Side-chain edits in a minibinder designed against a rubrerythrin domain

Target, a bacterial rubrerythrin diiron-binding domain-containing protein: MDGKEVLYMLAEHEKVIGDFYRALSRCFPDRRQFWERIADEEYVHRDAVLSLLEPLENGAIRFTGRFNKTAITTSLNFVKARTAAAEAGTIQQAEAFATAASIEASLLERMGFDAFAGDADELQRVKDKLLRETRLHHTMIVTEKDRANMK

Starting binder, a 67-residue minibinder: DDRAEIRSLLAYLEATIETLVDYIEEAIESGEFNDDNLDSFREEVDDALDRMFQLIRRIIRRLRRLR

Computed backbone of the complex, before any changes:
């Protein structure tokens, strides 16, 4: 795979995660705004990843050759299967929280941004944004799960 | 709860196995093994197996907590 294909795959991964959270917003209307917010922020993450196409094309950043394709493909398959379960109405709320926490924890282990190197400020800003906001999403999901269990 | 975590981990394990099987089958069908891509292929398989074993350990840990 070349660096452009890797960027598209990473952006698609963010988009597919957003689609999952959007499906959860439809499944759990009492938490519609909670899941919609997180979904919208994943679409922003997709756009942030895509913003690196220009610096990749002009040489400000480069593909290092380091990319774990099977790890990202596994996550894509997992999230798509969980989305199908949500759309079919076969996912319970406890399962939705467990799945969401797993997705965010997996993103925190970061499978993606060792793939690119360079001194471009935009690369560092994207890396920092994704890391910070993924940590926030994980905390939000765990906190909301705990609130749901207190009832 | 532990049951919900186990269901999620099983779904992830299923995705891991499916991806690894597809990856290996694709490599066999292509027949494009040379010295350069064989090391990369082995590394990807090893990494996927490590992820699989980590998932299995997490499932076992959760099962031990069930009463």
């Amino acid at each position: 795979m070349d660096g452009k294909e890797v960027l598209y795959m990473l952006a698609e991964h963010e988009k597919v995660i957003g689609d999952f959270y959007r499906a959860l917003s439809r499944c759990f209307p009492d938490r519609r705004q909670f899941w919609e917010r997180i979904a919208d922020e994943e679409y922003v993450h997709r756009d942030a990843v895509l913003s690196l196409l220009e610096p990749l094309e002009n040489g400000a950043i480069r593909f290092t050759g380091r990319f774990n394709k099977t790890a990202i493909t596994t996550s894509l398959n997992f999230v798509k299967a969980r989305t199908a379960a949500a759309e079919a109405g076969t996912i319970q709320q406890a399962e939705a929280f467990a799945t969401a926490a797993s997705i965010e924890a997996s993103l925190l282990e970061r499978m993606g941004f060792d793939a690119f190197a360079g001194d471009a400020d935009e690369l560092q800003r994207v890396k920092d944004k994704l890391l910070r906001e993924t940590r926030l999403h994980h905390t939000m999901i765990v906190t909301e799960k705990d609130r749901a269990n207190m009832k | 709860d532990d049951r919900a975590e186990i269901r999620s981990l099983l779904a992830y394990l299923e995705a891991t196995i499916e991806t690894l099987v597809d990856y290996i089958e694709e490599a066999i069908e292509s027949g494009e093994f040379n010295d350069d891509n064989l090391d990369s292929f082995r590394e990807e398989v090893d990494d996927a197996l490590d992820r699989m074993f980590q998932l299995i350990r997490r499932i076992i840990r959760r099962l031990r907590r069930l009463r």

The site was largely helical. Binder helix 1 lay along target T70, T73, T74, N77 and F78 and reached target A94 and E95, while binder helix 2 met the junction between the target loop bearing N68 and the helix bearing K69 to A71. All structures and binding effects described here were computed, and only experiments could confirm them. Each mutant was made from, and compared with, the best design so far, called the incumbent.

The first mutant carried R51→K in helix 2, where the arginine had hydrogen-bonded to target T70 and rested against A71. The predicted change in binding was a large decrease. K51 sat near the like-charged target R110, binder T19 lost its packing with target T70 and T74, and binder Y23 left T70. Lysine kept the charge but probably could not replace the hydrogen bonding of the guanidinium group.

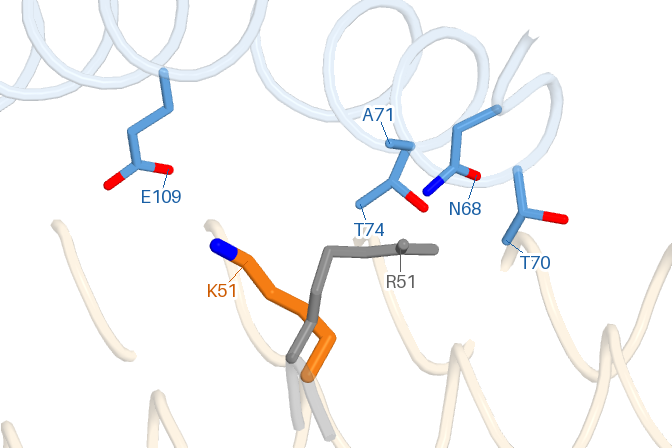
R51→K near target N68, T70, A71, T74 and E109, with the old side chain gray, the new one orange and target residues blue. Each close-up shows one of several predicted models, with close polar atoms joined by dashes; the text counts only contacts that most of the models share.

Y12→F and T19→D altered helix 1. Y12 had lain against target T74 and F78, while T19 had touched target T70, T73 and T74 and hydrogen-bonded to T74 and N77. Placed in the incumbent, the pair shifted modelled binding very unfavorably. No reliable bound arrangement emerged. Burying a carboxylate among threonines may have been costly, although the missing tyrosine hydroxyl could also have mattered.

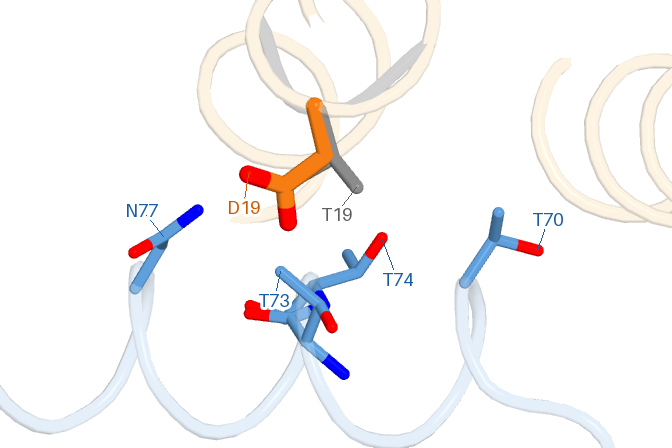
T19→D, overlaid on the earlier design's pose, with target T70, T73, T74 and N77.

A4→K and E44→T were examined together. A4 had nestled against target A94 and E95. E44 had touched target N68 and T70, hydrogen-bonding to the K69 and T70 backbone and to the T70 side chain. Predicted binding was greatly diminished, and the binder could not be placed with confidence. Threonine was probably too short for those bonds, and lysine may have crowded the alanine's niche.

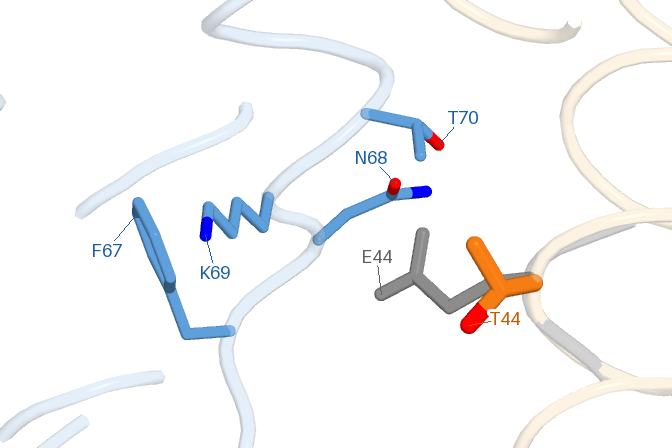
E44→T, overlaid on the earlier design's pose, with target F67 to T70.

E44→D and R51→N shortened both helix 2 residues that hydrogen-bonded to target T70. The computed effect on binding was a decrease. D44 only grazed T70, N51 had no lasting contact, and binder T19 and Y23 also lost their packing with T70. Since aspartate preserved the charge, insufficient reach at one or both positions was a likely cause.

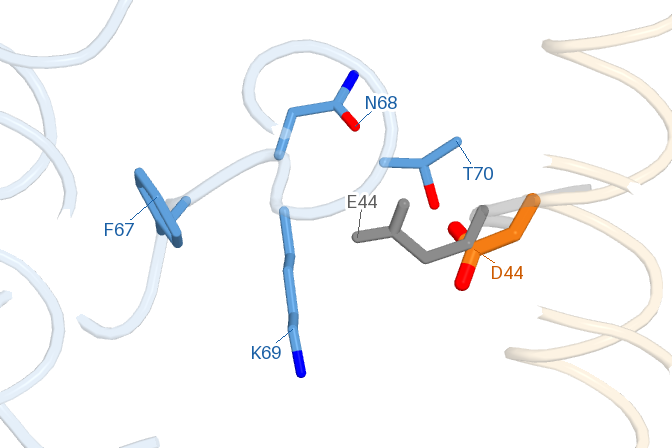
E44→D beside target F67, N68, K69 and T70.

T19→D was next paired with R51→A, replacing the threonine bonded to target T74 and N77 and the arginine bonded to target T70. These edits moved predicted binding sharply downward and left no dependable pose. Both mutants containing D19 behaved this way, which suggested that charge was unwelcome there, though neither isolated the edit.

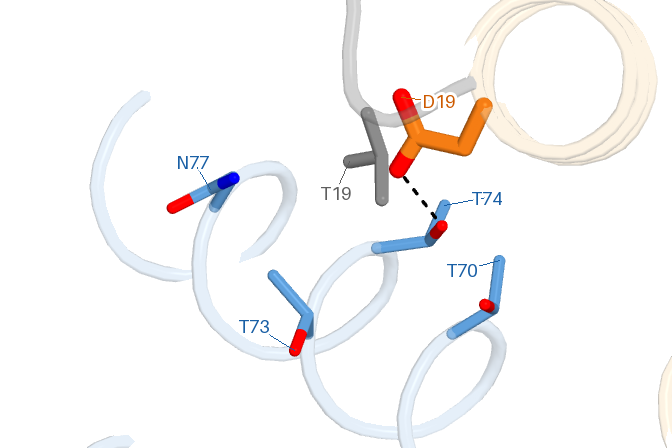
T19→D among target T70, T73, T74 and N77.

A4→D was tested alone, at the alanine adjoining target A94 and E95. Modelled binding was severely weakened, and no convincing complex formed. The carboxylate may have been repelled by E95. Because the mutant containing K4 had also fared badly, albeit with another edit, limited space was plausible too.

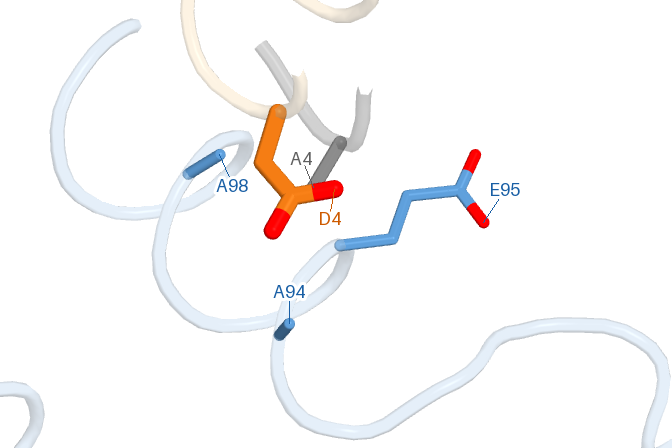
A4→D beside target A94, E95 and A98.

E44→G removed the side chain that bonded to the backbone of target K69 and T70. The result was a large fall in predicted binding. G44 scarcely reached T70, binder R51 lost its bond to T70, and binder T19 lost its packing with T70 and T74. New contacts from binder E18 to target N77, and from binder Y23 and D47 to target T70, did not compensate. The glutamate probably served as an anchor, since a carboxylate suits the exposed backbone amides at the start of a helix.

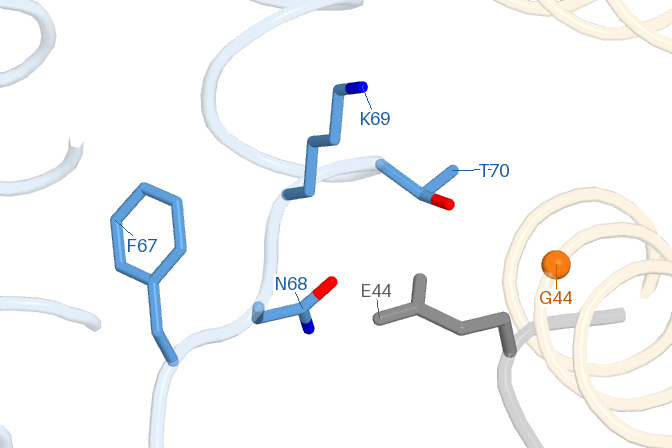
E44→G beside target F67, N68, K69 and T70.

R7→K and Y23→N changed helix 1 residues that leaned on target E95 and T70, respectively. In the incumbent, they shifted computed binding unfavorably. K7 still met E95, but N23 only brushed T70, and binder E44 lost its backbone bonds and its contact with target N68, although binder E18 reached target N77. The tyrosine ring may have helped hold E44 in register.

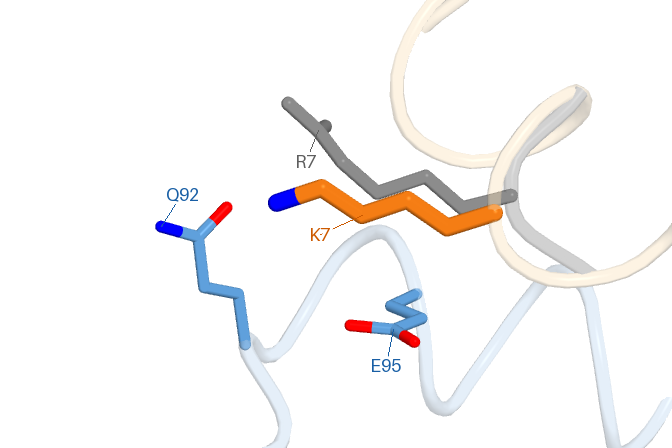
R7→K beside target Q92 and E95.

E44→W and R51→L put hydrophobic side chains in place of the charged pair that engaged target N68 to A71. Predicted binding was much reduced, with no trustworthy pose. Neither replacement could reproduce the original hydrogen bonds, and tryptophan may also have been too bulky.

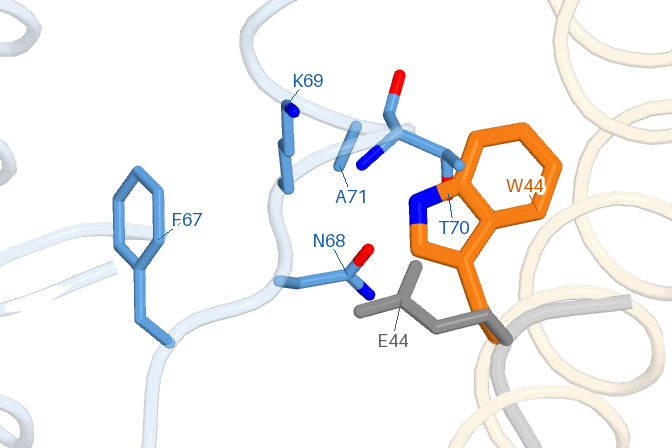
E44→W, overlaid on the earlier design's pose, with target F67 to A71.

S8→G and A11→G stripped side chains from helix 1. S8 had lightly touched target F78, A98, T99 and S102, and A11 had rested on target F78 and R82. The modelled change in binding was a steep decrease, and the binder's placement became uncertain. The glycines probably both removed packing surface and destabilized the helix.

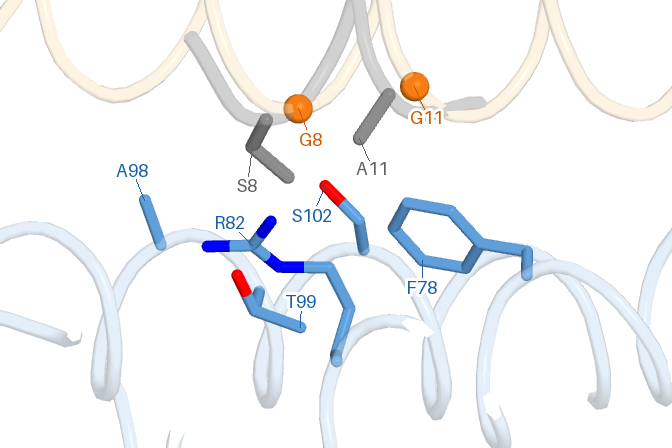
S8→G and A11→G with target F78, R82, A98, T99 and S102.

S8→Q and A15→I enlarged that loosely fitting serine and an alanine lying against target N77 and F78. Together they lowered the incumbent's predicted binding. Q8 met target A98 and hydrogen-bonded to S102, and I15 added target T74. However, binder R7 lost target E95, and binder A11 lost target F78 and R82. The larger side chains may have propped the helix away from the surface.

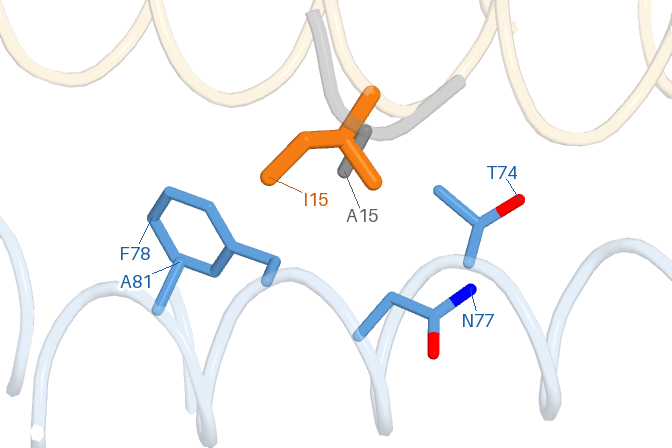
A15→I beside target T74, N77, F78 and A81.

A15→V was examined alone, a smaller enlargement facing target N77 and F78. Computed binding was diminished. V15 and binder T16 both gained contact with target T74, but binder T19 lost its bond to T74 and its packing with T70, and binder A11 lost target R82. In this background, valine apparently gained its contact at its neighbors' expense.

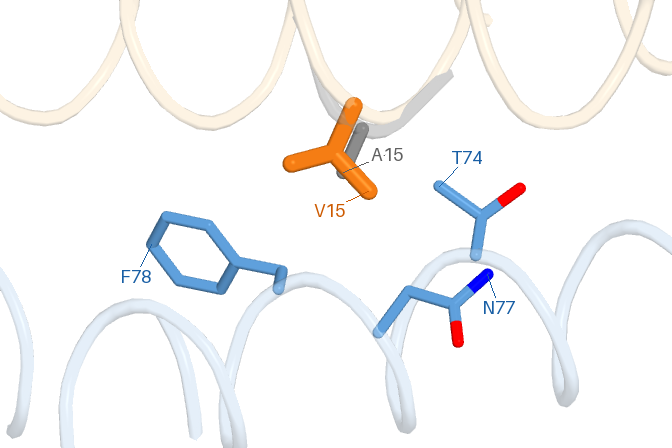
A15→V beside target T74, N77 and F78.

T16→S and T19→V changed a threonine that only skimmed target T74 and the threonine hydrogen-bonded to target T74 and N77. The predicted change in binding was an increase, and this mutant became the incumbent. S16 remained marginal, while V19 packed against target T70, T73 and T74 without those hydrogen bonds. Valine has nearly the shape of threonine and may have suited the target's methyl groups while avoiding the cost of burying a hydroxyl. A contribution from S16 could not be excluded.

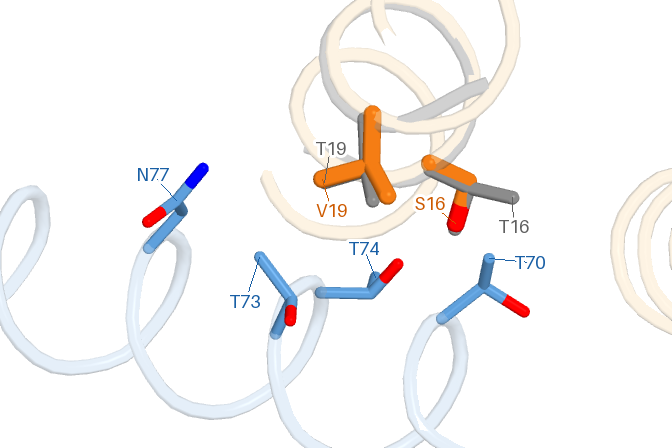
T19→V and T16→S with target T70, T73, T74 and N77.

A15→T, facing target N77 and F78, came with F33→L, in a binder loop that made no persistent target contact. Added to the incumbent, they shifted modelled binding favorably, and both were carried forward. T15 added target T74, while L33 stayed off the interface. Elsewhere, binder E5 formed a salt bridge with target K145, and binder R51 gained a hydrogen bond to target N68. Valine at position 15 had touched the same residues, so those contacts did not explain the difference. Threonine's polarity, the new S16 and V19 background, or the loop edit could each have contributed.

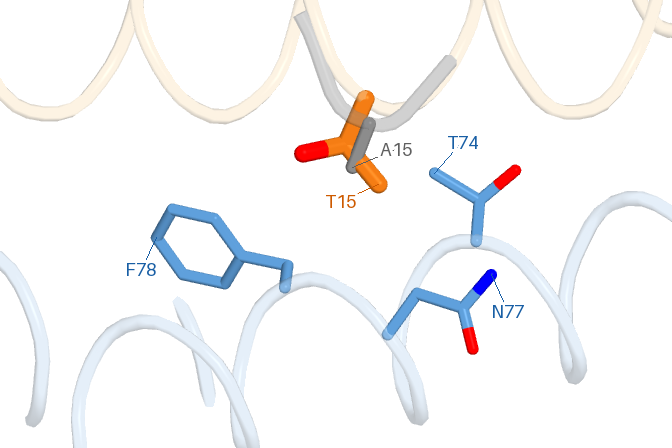
A15→T beside target T74, N77 and F78.

R51→L was then tested alone, replacing an arginine that now bonded to target N68 and T70 and touched A71. Predicted binding was weakened. L51 lay against target A71 and T74, binder Y12 bonded to target S106, and binder D47 replaced E44 against target N68. The added nonpolar contact apparently did not repay the loss of the arginine's hydrogen bonds.

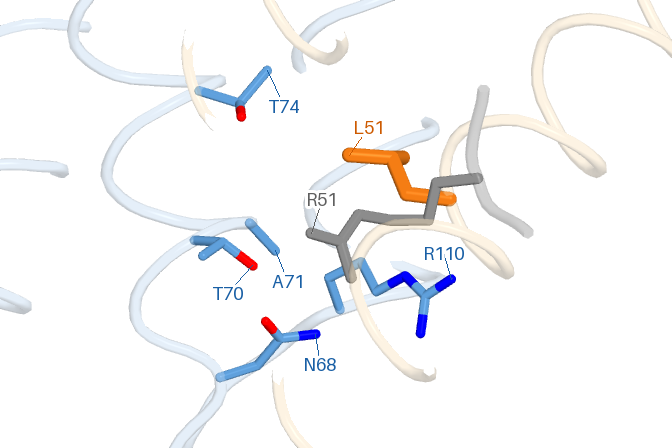
R51→L with target N68, T70, A71, T74 and R110.

V19→R and E44→K introduced positive charges at the valine among target T70, T73 and T74 and at the glutamate bonded to the target backbone. The computed outcome was a large loss of binding, with no credible docked arrangement. Arginine was probably too large and polar for the threonine patch, and lysine could not accept hydrogen bonds from backbone amides.

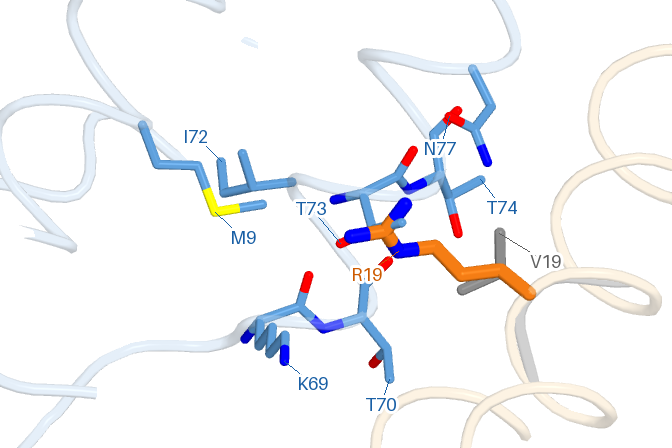
V19→R, overlaid on the earlier design's pose, with target residues including T70, T73, T74 and N77.

S8→V replaced the serine that sat loosely near target F78, A98, T99 and S102. This edit raised the incumbent's predicted binding and was kept. V8 packed against target F78, E95, A98 and T99, and binder Y12 gained a hydrogen bond to target S106. A compact nonpolar side chain probably filled a hollow that serine had left partly empty, one that glycine could not fill and for which glutamine may have been too long.

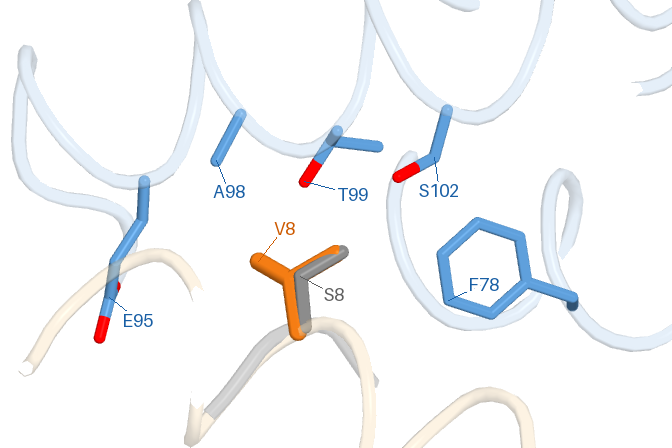
S8→V among target F78, E95, A98, T99 and S102.

This mutant was the best overall, with a confidently modelled interface and far better predicted binding than the starting design. It combined S8→V, A15→T, T16→S, T19→V and F33→L.

Final binder: DDRAEIRVLLAYLETSIEVLVDYIEEAIESGELNDDNLDSFREEVDDALDRMFQLIRRIIRRLRRLR

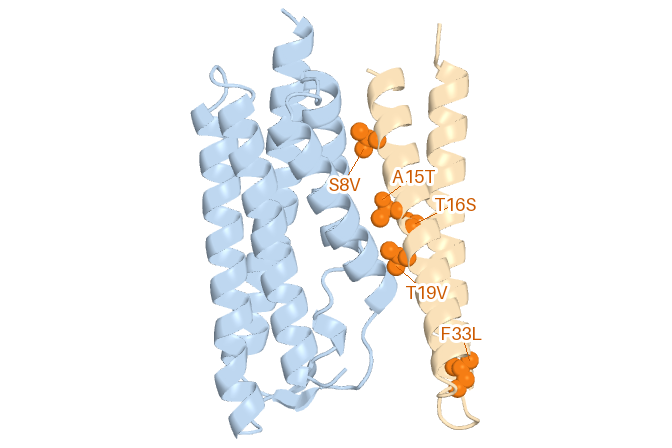
The final complex, with the target pale blue, the binder pale orange and side chains that differ from the start as orange spheres.

Against this target, the predictions favored a polar anchor on binder helix 2 and compact packing along helix 1. The anchor comprised a glutamate at position 44, long enough to reach the backbone of target K69 and T70, and an arginine at 51, bonding to target N68 and T70. On helix 1 they favored alanine at 4 and 11, valine at 8 beside target F78 and A98, and tyrosines at 12 and 23 against target F78 and T70, respectively, with binder E5 pairing with target K145. Valine at 19 on the target's threonine patch and threonine at 15 beside target N77 were also favored, although each was tested only alongside another edit.

The predictions disfavored every mutant that replaced binder E44 or R51, even when charge was conserved. They also disfavored mutants with charged residues at 4 or 19, glycines at 8 and 11, or, in the starting background, valine or isoleucine at 15. New contacts were not expected to help when they came at the cost of the anchor's hydrogen bonds or the close fit of helix 1.